# Designing a minibinder for a Cytophagia nucleotidyltransferase family protein

Target sequence: MIGLILAAGRSSRLGEPKILFQYLGKSLLERTCQQALSVCSEILVLIGAETEKSSAILLKLQRTNSKVQFSISEHWSEGMGSTLAEGLRMLADKQDDIMVLLCDLPFIESSHLSALQNARQLHPKLFIVSDFGGQMSPPVVIPNQFQSQFFDWKGEKGLGEIWHKQAKDVLYCHFNVQYKDLDTPDDKAYWRVVETQNTTE

Starting binder: MKVEFKDIEVEAYFTAERDNQVTFQFAVKSKSLKEALEKLKKVLEEVAKIELDKPIKLVLMKADIKKNEDGEYVLELFVYYKLEE

Modelled complex:
Amino acid sequence: MIGLILAAGRSSRLGEPKILFQYLGKSLLERTCQQALSVCSEILVLIGAETEKSSAILLKLQRTNSKVQFSISEHWSEGMGSTLAEGLRMLADKQDDIMVLLCDLPFIESSHLSALQNARQLHPKLFIVSDFGGQMSPPVVIPNQFQSQFFDWKGEKGLGEIWHKQAKDVLYCHFNVQYKDLDTPDDKAYWRVVETQNTTE
Amino acid sequence: MKVEFKDIEVEAYFTAERDNQVTFQFAVKSKSLKEALEKLKKVLEEVAKIELDKPIKLVLMKADIKKNEDGEYVLELFVYYKLEE
Repeated sequence: MIGLILAAGRSSRLGEPKILFQYLGKSLLERTCQQALSVCSEILVLIGAETEKSSAILLKLQRTNSKVQFSISEHWSEGMGSTLAEGLRMLADKQDDIMVLLCDLPFIESSHLSALQNARQLHPKLFIVSDFGGQMSPPVVIPNQFQSQFFDWKGEKGLGEIWHKQAKDVLYCHFNVQYKDLDTPDDKAYWRVVETQNTTE
Repeated sequence: MKVEFKDIEVEAYFTAERDNQVTFQFAVKSKSLKEALEKLKKVLEEVAKIELDKPIKLVLMKADIKKNEDGEYVLELFVYYKLEE
């Protein structure tokens, strides 16, 4: 299974790039890459805005792990649907399943990814979709046979459209965790509190 | 489903039922391997008590141990059931 990390999104409300947010001694970009490598044989990271610092992190990871690849998205300003389509087209010749990941979900742990991998092994022809307490979100597994339908996606299209149209082809993994992304300064403050609790205990 | 034990926190993850199959996964973590294994032992005791609406057949039980990105031991217990009609 190959990891596709969508790291090209804007971070204007946070005042800094959210993928560069330091959490438990590592950037969210680095954390997401390391988590993905625990279940994926290789990863492709698409970056966009804030490319200088992101490239430096990814080059450092690549020196220690040859299975880390990255590219500057040609469509990063056009939205997630365009970036997803770009990544899936770049990986089409691999003929493998793709795990799609985001870098703005600090609550994601390696155990969540391994649960998706275990479900994938039992249901190799289904989309495997994360359900965080009723919130459907990446990480998701796109089986090889369903990837070509995304190649012409553009703009701000989201994967949620698929869960309605292809419900028979979807398996949900239900996680008993609170969904909490990183988008605003208040979210940053929240995650600083959580980080302090994890480092002192 | 969330399972809490005295002195530990355990996260429970599960797949939706599909084709008369259901899976559970439990995860515990610790910086000490010994403590992580003791937590897993408690998880196994609770797994033995799991009952579902239908008769179940255990197909697979798998335990994995690995270090995470923070240097913690993560122990995962994956349990795969078939539901009988």

Every structure and effect described here comes from computational prediction, not from measurement.

## The binder's sheet and the target's helix

Problem: If K66->F/F78->E is made in the starting binder, does predicted binding suffer?

Solution: Yes, severely, and the model cannot place the binder with confidence. Binder F78 originally rests against target N118 and L122, while K66 only grazes target S114. A charged glutamate plausibly suits the leucine surface poorly, but either substitution could be responsible. The starting binder stays.

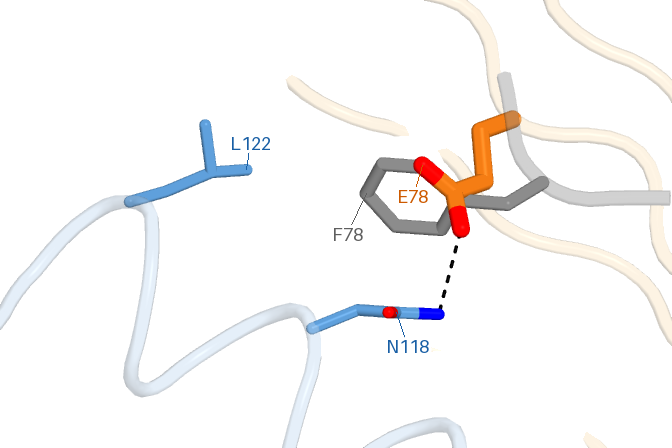
F78->E near target N118 and L122, with the old side chain gray, the new one orange and target residues blue. Throughout, dashed lines are the polar contacts of just the one model drawn; the description keeps to bonds found in a majority of the models.

Problem: What would you expect from Q25->E in the starting binder?

Solution: Expect weaker binding. Binder Q25, on the second strand, lies against target A115 and hydrogen-bonds to S114, N118 and the backbone of S111. Of these, glutamate keeps only A115 and N118. A charge may be costly beside the nonpolar alanine, so the substitution is dropped.

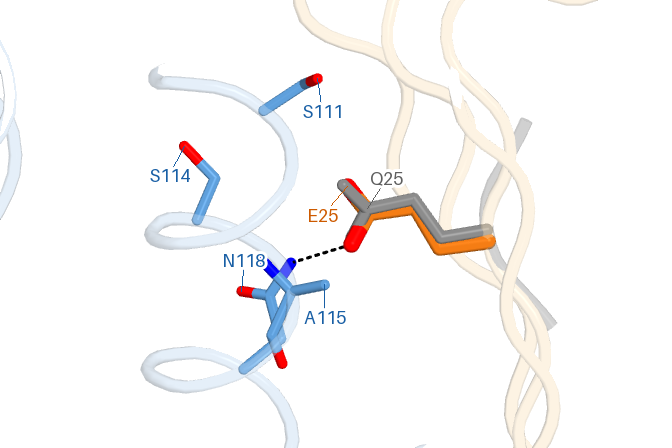
Q25->E with target S111, S114, A115 and N118.

Problem: True or false: K29->P strengthens the starting binder's predicted binding.

Solution: False; it is essentially unchanged. Binder K29, further along the second strand, forms a salt bridge with target E109, whereas proline makes no lasting contact. The bridge appears dispensable, but with no gain, K29 stays.

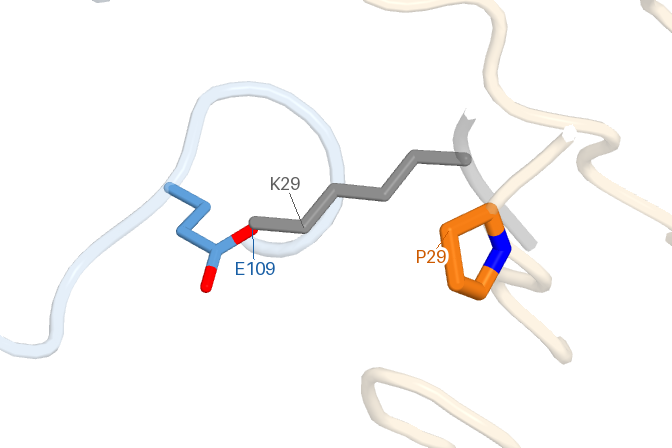
K29->P with target E109.

## Around the first strand

Problem: Is E11->H predicted to be better than, worse than or tied with the starting binder?

Solution: Tied. Binder E11, in the loop before the first strand, only brushes target N176 and V177, and histidine only brushes E109. Neither seems to contribute much, and the substitution is not kept.

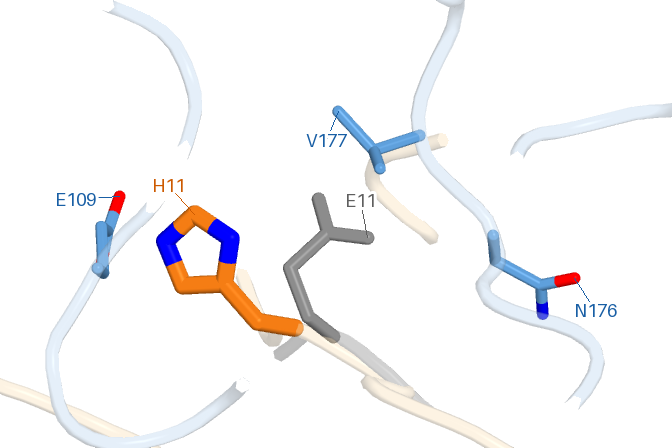
E11->H with target E109, N176 and V177.

Problem: Where does A12->P/T15->S land relative to the starting binder?

Solution: Far above it in predicted binding, so it becomes the best design so far. Binder T15 leans on target L171, whereas S15 forms a backbone hydrogen bond with H174, taking over from binder F14. Now F14 settles against target A115 and C173, and binder Y13 pairs its backbone with target N176.

Binder position 12 barely reaches target N176 either way. Proline may stiffen the loop while serine eases strand pairing, but their effects cannot be separated. Similar Y13 and F14 shifts occur in designs that bring no gain, so those alone do not explain it.

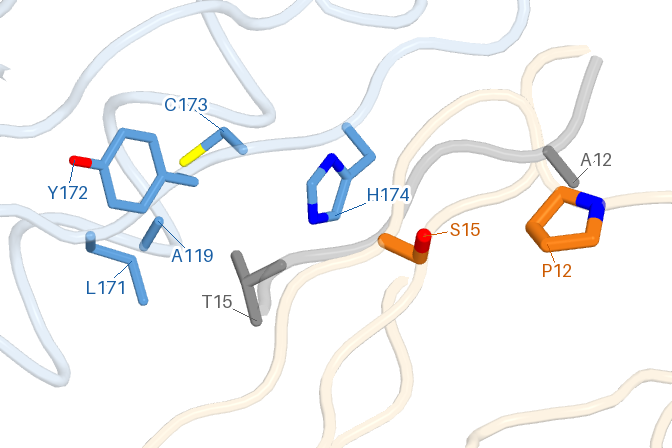
A12->P/T15->S with target A119, L171, Y172, C173 and H174.

Problem: Should F14->E/K29->M join P12 and S15 in the binder?

Solution: No; predicted binding falls sharply, and no reliable bound arrangement emerges. Binder F14 nestles among target A115, C173 and F175, a nonpolar patch ill suited to a charge. Since K29's salt bridge to target E109 seemed expendable earlier, the glutamate is the likelier cause, though it is not tried alone.

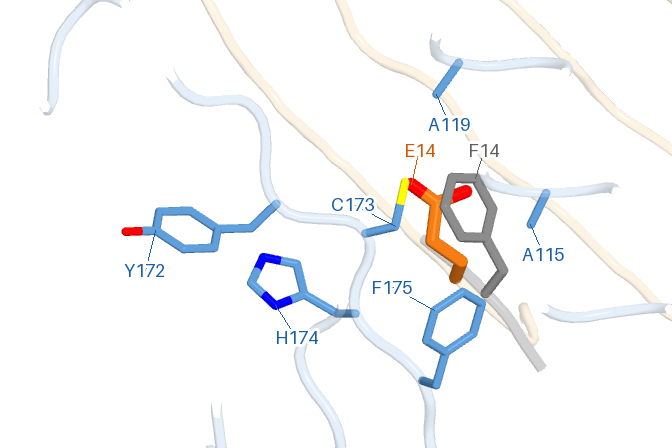
F14->E with target A115, A119, Y172, C173, H174 and F175.

Problem: If F14->I/F78->V is made in the best design so far, does predicted binding suffer?

Solution: Yes, greatly. Binder I14 still meets target A115 and F175 but loses C173. Binder V78 loses target L122 and scarcely reaches N118. Both remain hydrophobic, which suggests that size or shape also matters at one or both sites.

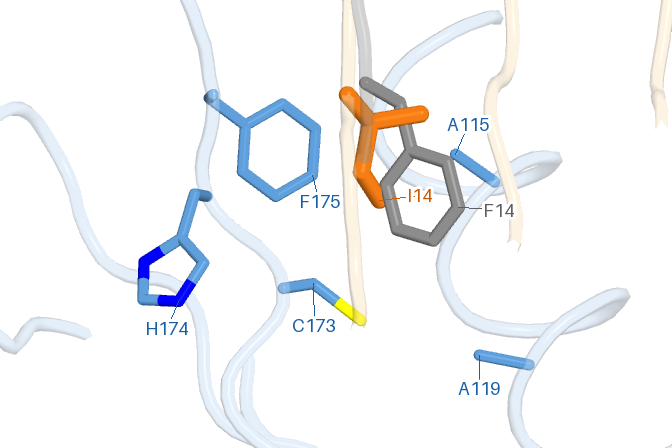
F14->I with target A115, A119, C173, H174 and F175.

## The second strand and its neighbors

Problem: What would you expect from Q25->N/F78->I?

Solution: Expect much weaker binding than the best design so far. The shorter asparagine keeps target A115 but none of the glutamine's hydrogen bonds. Isoleucine touches target N118 but misses L122, and binder K62 loses its hydrogen bond to N118. Both replacements may lack the reach for this helix.

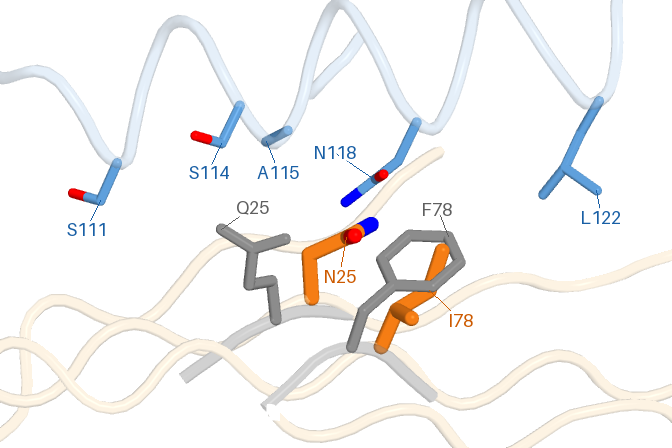
Q25->N/F78->I with target S111, S114, A115, N118 and L122.

Problem: True or false: Q25->K strengthens predicted binding over the best design so far.

Solution: False; it gets far weaker. Lysine retains target S114 and A115 but gives up S111 and N118. Nearby, binder K62 and E76 lose hydrogen bonds to target N118 and S114, respectively. Together with the glutamate result, this suggests that position 25 tolerates neither charge well.

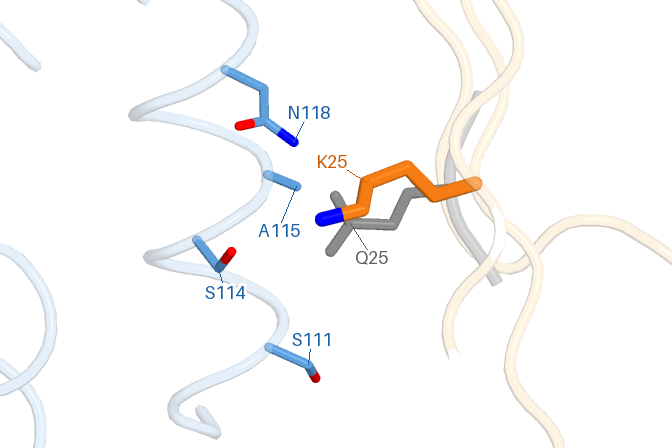
Q25->K with target S111, S114, A115 and N118.

Problem: Is T23->Q/K29->T better than, worse than or tied with the best design so far?

Solution: Worse, by prediction. Binder T23 hardly meets target L122, while glutamine reaches A119 and hydrogen-bonds to H123. Binder T29 gives up the salt bridge to target E109. That loss was harmless with proline, so the contacts do not readily explain the decline.

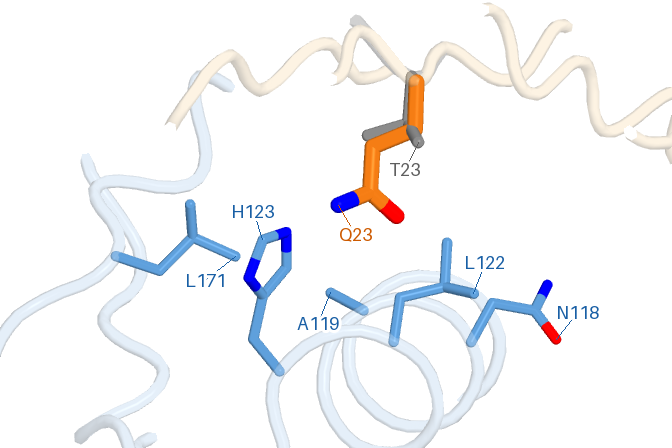
T23->Q with target N118, A119, L122, H123 and L171.

## The aromatic contacts and the binder's 69–70 loop

Problem: Where does Y13->M/F78->P land relative to the best design so far?

Solution: Far below it in predicted binding. Binder Y13 lies against target H112 and F175 and hydrogen-bonds to H112. Methionine keeps that packing and adds S111, but loses the H112 bond. Binder P78 abandons target L122, and its missing backbone NH may disturb the fourth strand. Either change could account for the drop.

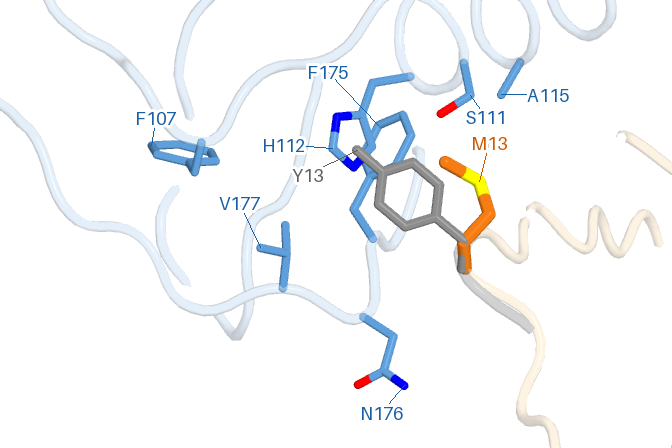
Y13->M with target F107, S111, H112, A115, F175, N176 and V177.

Problem: Should Y13->W/D70->S go into the best design so far?

Solution: No; it is predicted to undermine binding badly. Tryptophan also preserves the packing and backbone pairing of binder Y13 while losing the hydrogen bond to target H112. In the loop, binder D70 touches target L24 and forms a salt bridge with R31, whereas serine bonds to N198 and T200 instead. The new contacts apparently do not make up for the lost ones.

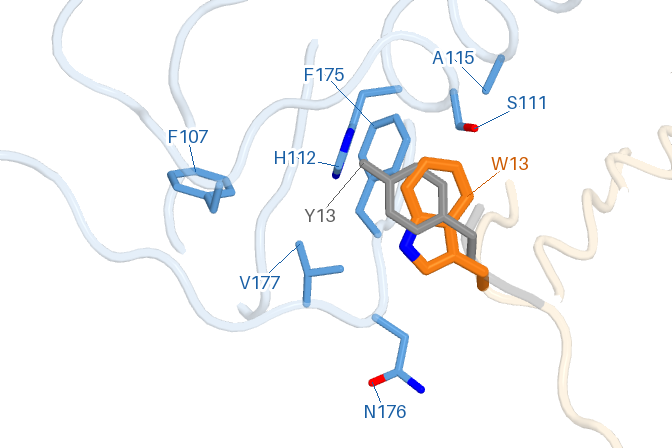
Y13->W with target F107, S111, H112, A115, F175, N176 and V177.

Problem: If D70->G alone is made in the best design so far, does predicted binding suffer?

Solution: Yes. Glycine loses both target L24 and R31. Neighboring binder E69 lets go of target Q35 and trades its backbone hydrogen bond to K26 for a salt bridge. Aspartate probably helps hold the loop in place by pairing with the arginine.

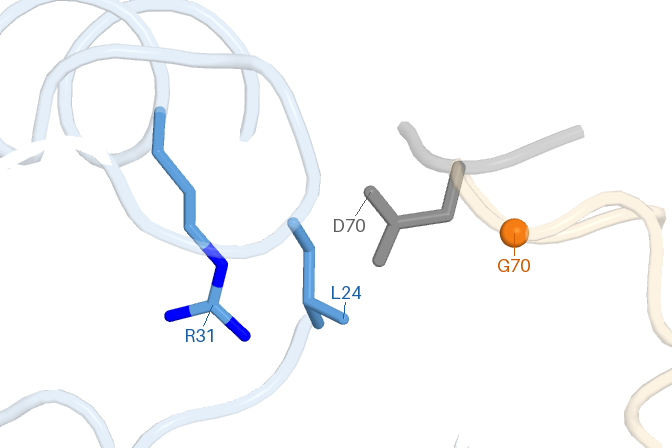
D70->G with target L24 and R31.

## Along the target's helix from S111 to L122

Problem: What would you expect from F78->A alone?

Solution: Expect weaker binding than the best design so far. Alanine loses target L122 and only skims N118, while binder Q25 loses its bonds to target S111 and S114. This isolates a contribution from the phenylalanine, probably through covering the helix, though the decline is smaller than in the paired substitutions involving F78.

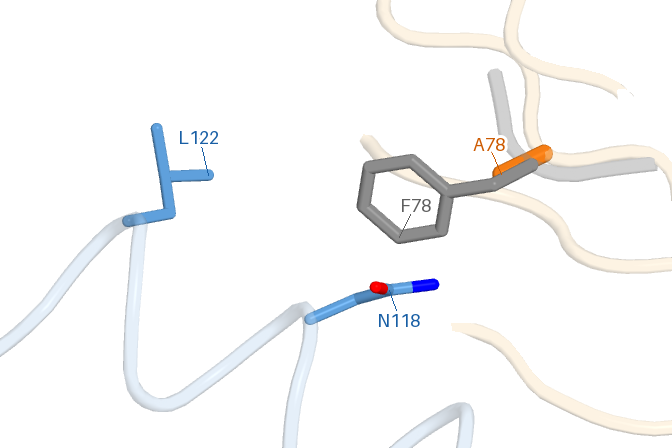
F78->A with target N118 and L122.

Problem: True or false: Y80->K strengthens predicted binding over the best design so far.

Solution: False; it holds about steady. Tyrosine and lysine both rest on target L122 from the binder's fourth strand. Lysine's hydrocarbon stem can presumably stand in for the ring here. Y80 is retained.

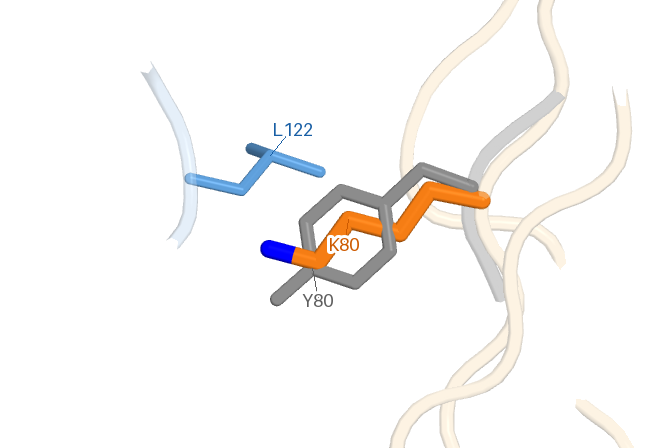
Y80->K with target L122.

Problem: Is Q25->M better than, worse than or tied with the best design so far?

Solution: Better, by prediction, and it is carried forward. Methionine gives up all the glutamine's hydrogen bonds and packs against target S111 and A115. Binder K66 gains a hydrogen bond to target S114, and binder Y13 reaches target V177. A long, uncharged side chain seems to matter more here than hydrogen bonding, which fits the poorer designs containing glutamate, lysine or asparagine.

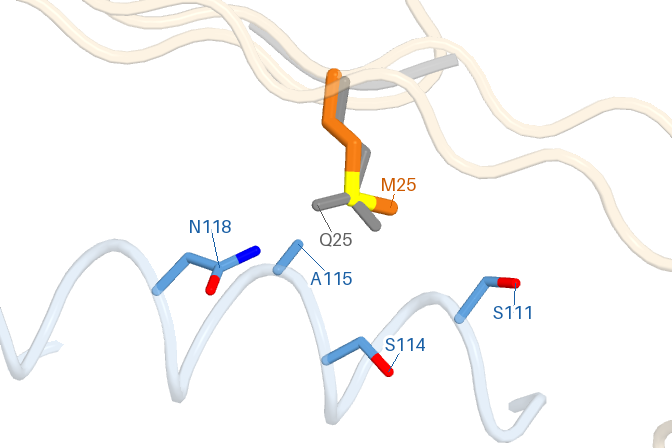
Q25->M with target S111, S114, A115 and N118.

Problem: Where does E76->T land relative to the best design so far, which now includes M25?

Solution: Far below it in predicted binding. Binder E76, on the fourth strand, lies against target S111 and hydrogen-bonds to both S111 and S114. Threonine barely reaches S111, and binder K66 also loses its bond to S114. Glutamate's length and carboxylate likely sustain this polar network, so E76 stays.

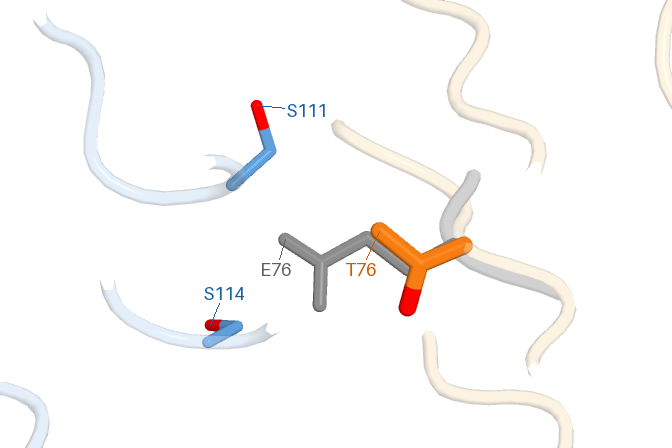
E76->T with target S111 and S114.

## What this target wants from a binder

The best design overall carries A12->P/T15->S/Q25->M. It has a confidently modelled interface and is predicted to bind far better than the starting binder.

Final binder: MKVEFKDIEVEPYFSAERDNQVTFMFAVKSKSLKEALEKLKKVLEEVAKIELDKPIKLVLMKADIKKNEDGEYVLELFVYYKLEE

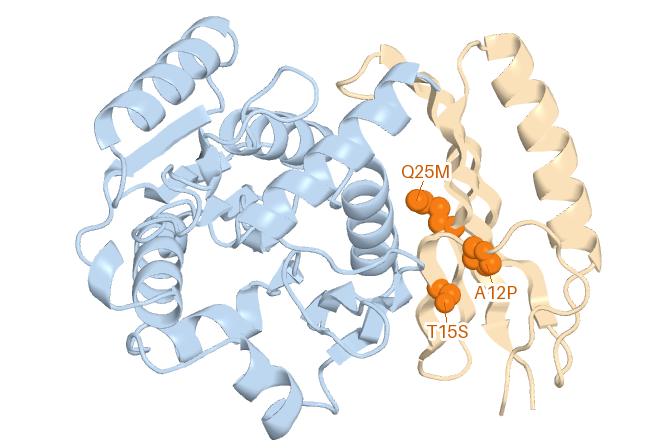
The final complex, with the target pale blue, the binder pale orange and side chains that differ from the start as orange spheres.

The predictions favor a first strand that pairs its backbone with the target's, binder Y13 to N176 and S15 to H174, with P12 and S15 supported as a pair. They favor keeping binder Y13 against target H112 and F175, and F14 in the nonpolar patch of A115, A119, C173 and F175, though neither is changed alone. Binder R18, never varied, also bonds to the backbone of target K168 and V170.

Along the target's helix, the predictions favor a long, uncharged side chain at binder position 25, with methionine the best tried, a large aromatic at 78 to cover N118 and L122, and glutamate at 76 to reach both serines. In the binder's loop, they favor aspartate at 70 opposite target R31.

Binder positions 11, 29 and 80 appear more forgiving. The changes to avoid are a charge at 25 and probably at 14, smaller residues at 76 or 78, and loss of the acid at 70.